The starting design is an antibody Fv set against a largely helical face of an IDEAL domain-containing protein from Planococcaceae. Heavy CDR2 supplies most of the contacts, with the CDR3 loops of both chains alongside. All structures and binding outcomes here are computed predictions, not assay results.

Target: MIELYQKLWPQRAATAQIRTQEELEKYMLIELNDELTHPRVRKSKQQKLDLALLRISESDLSESEKTSLAALYKKLASQ

Starting design: VH: EVQLVESGGGLVQPGGSLRLSCAASGFTFSDYIMNWVRQAPGKGLEWVSWIYLKDQIIMYADSVKGRFTISRDNAKNSLSLQMNSLRDEDTAVYYCARKLPGRYDYAMDVWGQGTTVTVSS VL: DIQMTQSPSSVSASVGDRVTITCRASQGIGSGLAWYQQKPGKAPKFLIYAASNLASGVPSRFSGSGSGTDFTLTISSLQPEDFATYYCLQRYTPRWTFGGGTKVEIK

Predicted structure:
């Protein structure tokens, strides 16, 4: 799972440091909560999920890899 | 040859239901995001929905969310649109369209010829 | 959702004229814009992707430019087959949005 997430974000040096499932989910939640964007202009969690699902669909990942990563994003977004 | 052929259009009363189909050929169907786009008489194009993975990766326009259901059967190379609770404003030609592959390709490159849905009392 | 404002809504032109059509996005979309041509009774025809790249088989008289919020489709020398309605599309966000269209008519 960690390696699949890193393939979505090949330009992000911080993702190369992910070593555990807990760290992975932390990075994914930062993304879904739009935490790196100014609070006044943050997108909703649903908008961020929709963007992530589009990125997955357009990636070079296999169908099984895309299914697994999409499921994790949806699980985290529902929390 | 890449082809998309829509079917299932017709006349229906408000509140009714209709199911559209799109038969795809000439490409690896499961690799592509598939779309429905509609055009009301004398009006512009309106994106309706896209699907990549059944039950996993689907998007709807707000105007149809909760009433329309997009689905695909990759074994049959078929895209479908189940339309429920139809309204007069759903009257349009409905096009099936394939999204160009790749992250940087922001277009639908192949379109069908459309199927006409008329919602009228 | 991103609103796409297309202008003009129509233009009357003669064969050989230079025609310019614009789209403005309500927020930045990078180069995430496509252009389509549609003739009456037919499906849209794909012309330009990623703001400036010609689709296969599209004549070189068509060109696209722009990034961010302001985009332009140019037909350098209008031909009889170019009389049609032109639409821009953004799909930079997951909920895709067309412009309202520009009808190019015979003067």

Numbering is sequential along each chain, and binder residues are marked heavy or light. Heavy Trp50, heavy Ile57, heavy Met59 and light Pro94 cover the target helix from Asp50 to Ser57, while heavy Tyr52 and Leu53 meet target Lys66. Heavy Lys99 and light Arg91 both form salt bridges with target Glu58. Each variant is built on and compared with the current lead, initially this design.

## Variant 1: heavy 103

The edit is lysine in place of heavy Arg103, which sits near the like charge of target Arg55. The predicted classification is roughly affinity-neutral, so the lead stands. Lysine finds no stable contact, and heavy Ile33 leaves target Ser57. Keeping the positive charge may explain why little changes.

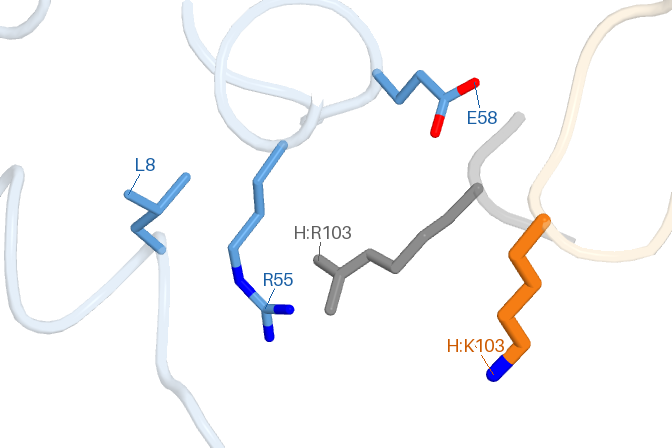
Lysine (orange) in place of heavy Arg103 (gray), with target Leu8, Arg55 and Glu58 (blue). Each close-up shows one of several predicted models, with close polar atoms joined by dashes; the description keeps to bonds found in a majority of the models.

## Variant 2: light 94

Valine goes in place of light Pro94, which rests against target Asp50, Leu51 and Leu54. Bearing valine, the binder is predicted to bind less strongly, and the edit is dropped. No reliable pose emerges, but proline's ring plausibly shapes the loop to fit this helix.

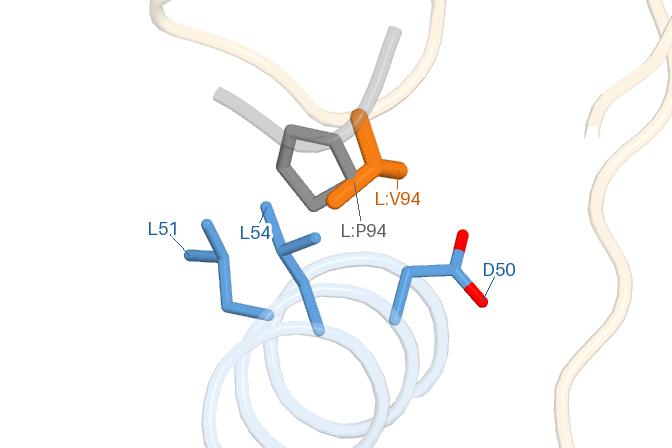
Valine in place of light Pro94, with target Asp50, Leu51 and Leu54.

## Variant 3: heavy 104 and light 91

This variant has lysine in place of heavy Tyr104, which has no stable contact, and tyrosine in place of light Arg91, which pairs with target Glu58. The changes seem to help predicted binding, and both enter the lead.

The pose shifts, and heavy Lys104 takes over the salt bridge to target Glu58 as heavy Lys99 and light position 91 disengage. Heavy Arg103 gains a salt bridge to target Asp60 and a hydrogen bond to the target Glu58 backbone. Heavy Tyr106 meets target Leu54, while heavy Ile33 leaves target Ser57. Heavy CDR3 may now suit this acidic stretch better, though neither edit can be credited alone.

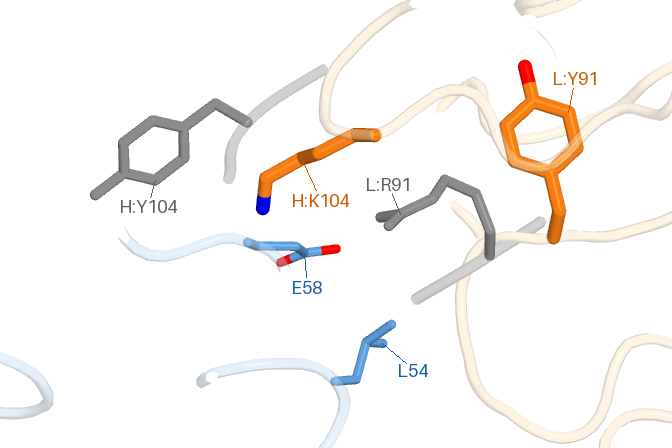
Tyrosine in place of light Arg91 and lysine in place of heavy Tyr104, with target Leu54 and Glu58.

## Variant 4: heavy 101

Alanine goes in place of heavy Pro101, which makes no lasting target contact. The variant is computed to be affinity-enhancing and becomes the current lead. Alanine makes no lasting contact either. Heavy Tyr52 gains a hydrogen bond to the target Ser57 backbone, but heavy Arg103 loses its new bonds and heavy Ile57 leaves target Ala70. These contacts do not readily explain the gain.

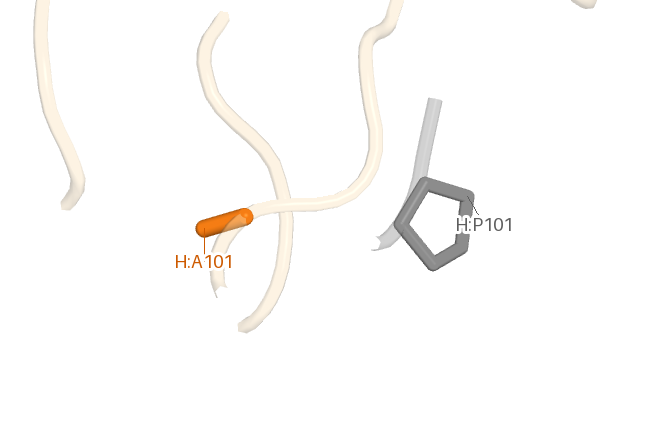
Alanine in place of heavy Pro101, with the old binder laid onto the new pose and no target residue near enough to draw.

## Variant 5: heavy 56

The edit is leucine in place of heavy Gln56, which lies against target Thr67 and hydrogen-bonds through its backbone to target Lys74. With leucine, the binder is predicted to bind far more strongly, and the edit is carried forward.

Both contacts persist. Heavy Gly102 and Arg103 form backbone-to-backbone hydrogen bonds with target Ser57 and Glu58 respectively, and heavy Leu53 settles against target Lys66. Heavy Tyr52 loses its bond to target Ser57, heavy Ile57 leaves that residue, and heavy Lys65 loses a hydrogen bond to target Gln46. Leucine may suit the threonine's methyl group better than a polar amide does, helping the loops seat.

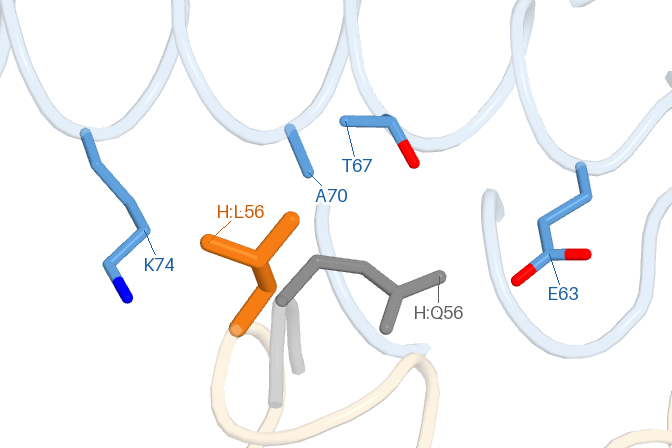
Leucine in place of heavy Gln56, with target Glu63, Thr67, Ala70 and Lys74.

## Variant 6: heavy 102

Tyrosine goes in place of heavy Gly102, whose backbone bonds to that of target Ser57. The change seems to hurt modelled binding and is dropped. Tyrosine only grazes target Ser57, Glu58 and Ser59, and both heavy CDR3 backbone bonds disappear. New contacts from heavy Asp55 to target Lys74 and heavy Leu56 to target Ala71 apparently fail to compensate. Glycine probably allows the close approach that backbone pairing needs.

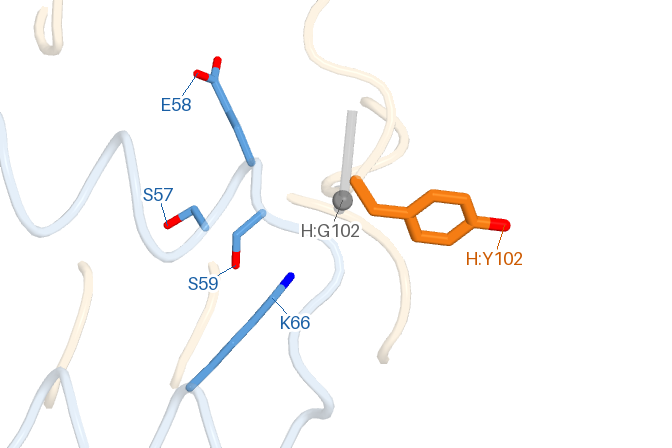
Tyrosine in place of heavy Gly102, with target Ser57, Glu58, Ser59 and Lys66.

## Variant 7: light 91

The edit is aspartate in place of light Tyr91, which only brushes target Glu58. The prediction classes it as about affinity-neutral, and tyrosine stays. Aspartate is equally peripheral, which probably explains why its negative charge is tolerated.

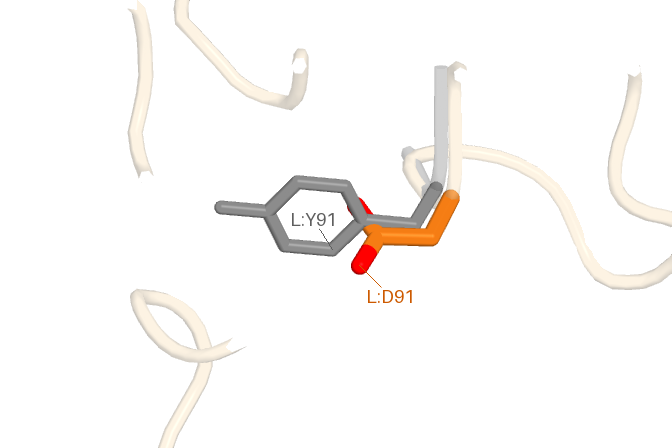
Aspartate in place of light Tyr91, with no target residue near enough to draw.

## Variant 8: heavy 53

Isoleucine goes in place of heavy Leu53, which leans on target Lys66. Bearing this isomer, the binder is expected to bind far less strongly, so leucine stays. Isoleucine contacts target Glu63 instead, heavy Tyr52 also engages that glutamate, and heavy Ile57 regains target Ser57. Both heavy CDR3 backbone bonds are lost, suggesting that branching nearer the backbone disturbs the fit well beyond this position.

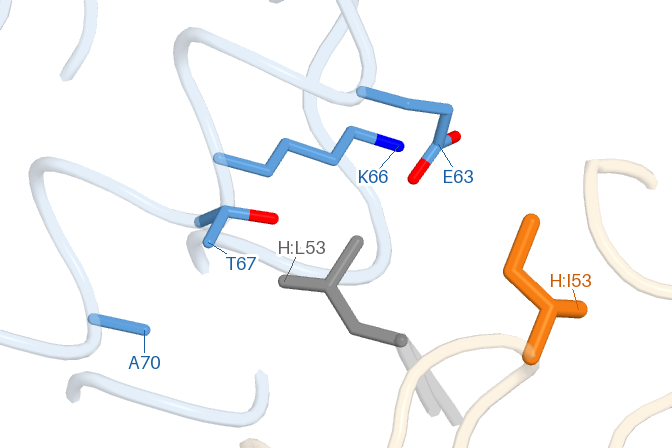
Isoleucine in place of heavy Leu53, with target Glu63, Lys66, Thr67 and Ala70.

## Variant 9: heavy 104

This variant has arginine in place of heavy Lys104, which in the current lead lies along target Glu58. The change seems to do little to predicted affinity and is not kept. Arginine makes the same contact, as might be expected of another long, basic side chain.

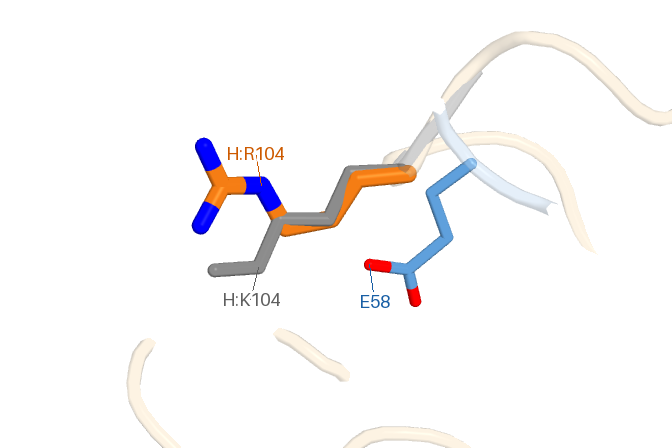
Arginine in place of heavy Lys104, with target Glu58.

## Variant 10: light 94

Serine goes in place of light Pro94, which still touches target Asp50, Leu51 and Leu54. The computed classification is affinity-reducing, and proline stays. Serine loses target Leu51 while keeping the others. Since nonpolar valine also fares worse, the ring's shape or rigidity probably matters beyond its hydrophobicity.

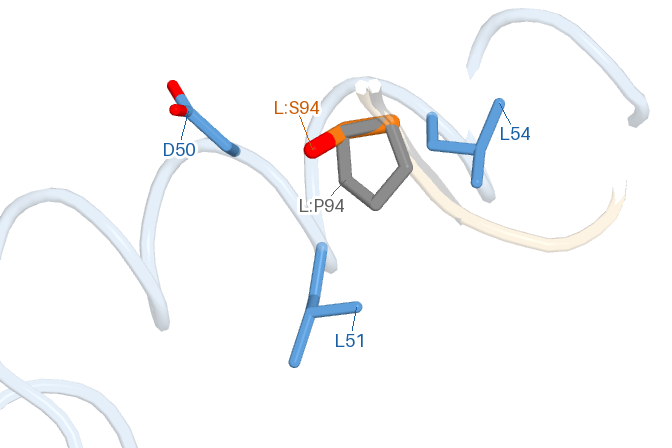
Serine in place of light Pro94, with target Asp50, Leu51 and Leu54.

## Variant 11: heavy 57 and 59

The edits are tryptophan in place of heavy Ile57, which contacts target Leu53 and Ile56, and tyrosine in place of heavy Met59, which contacts target Asp50. Carrying both, the binder is predicted to bind far less strongly, and neither is kept. The pose is too uncertain to assign contacts. The aromatic rings may crowd the helix, but tryptophan's share is unknown.

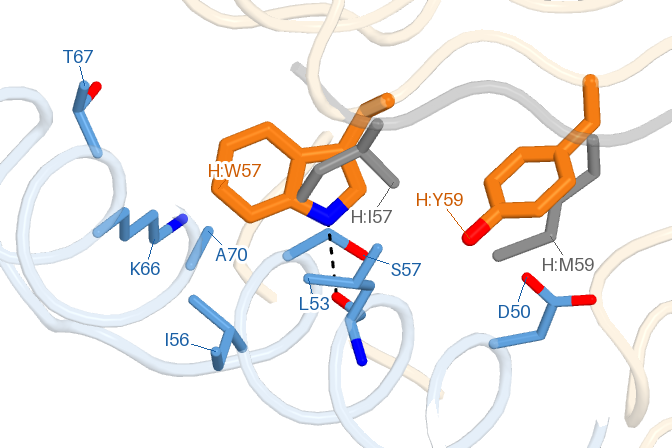
Tryptophan in place of heavy Ile57 and tyrosine in place of heavy Met59, with target residues including Asp50, Leu53 and Ile56.

## Variant 12: heavy 59

Here the only edit is tyrosine in place of heavy Met59, beside target Asp50. It seems to hurt predicted binding greatly and is dropped. Tyrosine keeps the contact and adds a hydrogen bond to that aspartate's backbone, but heavy Ile57 loses target Ile56. The rigid ring may disrupt neighbouring nonpolar packing that flexible methionine permits.

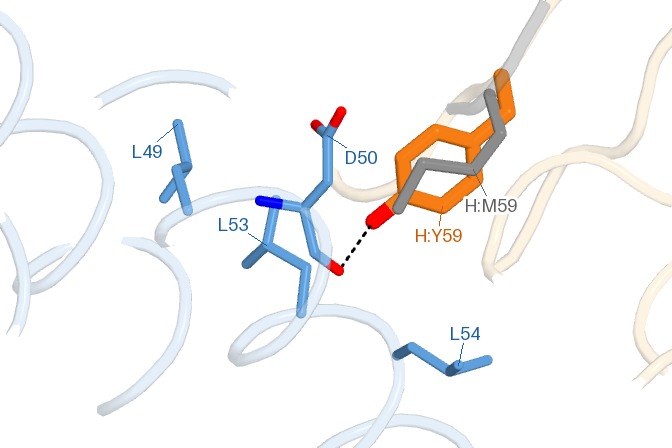
Tyrosine in place of heavy Met59, with target Leu49, Asp50, Leu53 and Leu54.

## Variant 13: heavy 59 and light 93

Tyrosine in place of heavy Met59, next to target Asp50, comes with asparagine in place of light Thr93, which skims target Leu54. The pair is modelled as strongly affinity-reducing, and the lead stands. Asparagine remains marginal, and tyrosine bonds as before. Heavy Ile57 again loses target Ile56, and light Pro94 loses target Leu51. Tyrosine alone could account for a large drop.

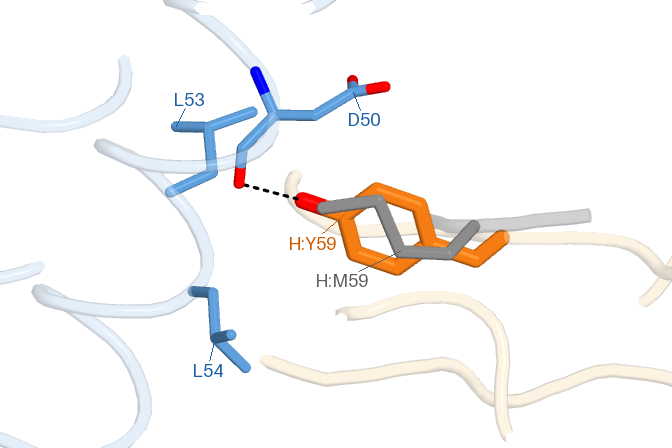
Tyrosine in place of heavy Met59, with target Asp50, Leu53 and Leu54.

## Variant 14: heavy 57 and 101

Serine goes in place of heavy Ile57, which sits against target Leu53 and Ile56, and asparagine in place of heavy Ala101, which just reaches target Ser57. With these edits, the binder is computed to bind far less strongly, and both are dropped. There is no dependable pose. Losing isoleucine's nonpolar surface is a plausible cause, though neither edit is tested alone.

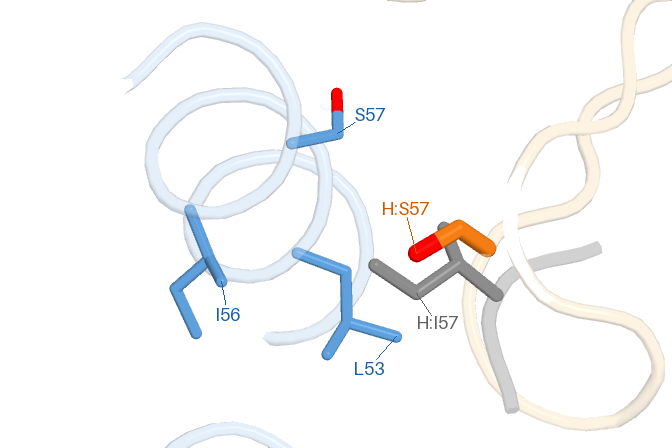
Serine in place of heavy Ile57, with target Leu53, Ile56 and Ser57.

## Variant 15: heavy 104

The edit is histidine in place of heavy Lys104, which touches target Glu58. It seems to leave predicted binding about the same, so lysine stays. Histidine keeps the contact despite being mostly neutral, suggesting that a full positive charge is not essential here.

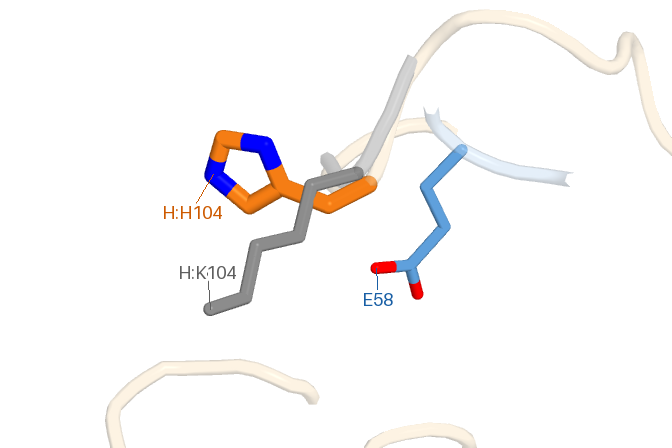
Histidine in place of heavy Lys104, with target Glu58.

## The best design and what the target favors

Variant 5 is the best overall, predicted to bind far better than the start. It carries heavy Leu56, Ala101 and Lys104, and light Tyr91.

Final design: VH: EVQLVESGGGLVQPGGSLRLSCAASGFTFSDYIMNWVRQAPGKGLEWVSWIYLKDLIIMYADSVKGRFTISRDNAKNSLSLQMNSLRDEDTAVYYCARKLAGRKDYAMDVWGQGTTVTVSS VL: DIQMTQSPSSVSASVGDRVTITCRASQGIGSGLAWYQQKPGKAPKFLIYAASNLASGVPSRFSGSGSGTDFTLTISSLQPEDFATYYCLQYYTPRWTFGGGTKVEIK

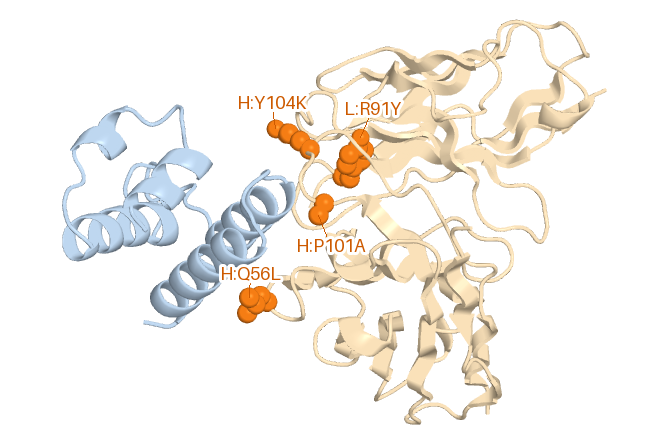
The final complex, with the target pale blue, the binder pale orange and side chains that differ from the start as orange spheres.

The predictions favor closely fitting nonpolar side chains in heavy CDR2: Leu53 against target Lys66, Leu56 against target Thr67, Ile57 against target Leu53 and Ile56, and Met59 against target Asp50. Light Pro94 covers the adjoining surface around target Leu54. Heavy Trp50 and Tyr52 add aromatic contacts, though neither is varied.

In heavy CDR3, the predictions favor alanine over proline at 101 and glycine at 102, with the backbone paired to target Ser57 and Glu58. Heavy 104 accepts lysine, arginine or histidine, and light 91 tyrosine or aspartate.

They disfavor isoleucine at heavy 53, tyrosine at heavy 59 or 102, and valine or serine at light 94. Very bulky or small polar residues at heavy 57 also look risky, though that evidence comes only from paired edits.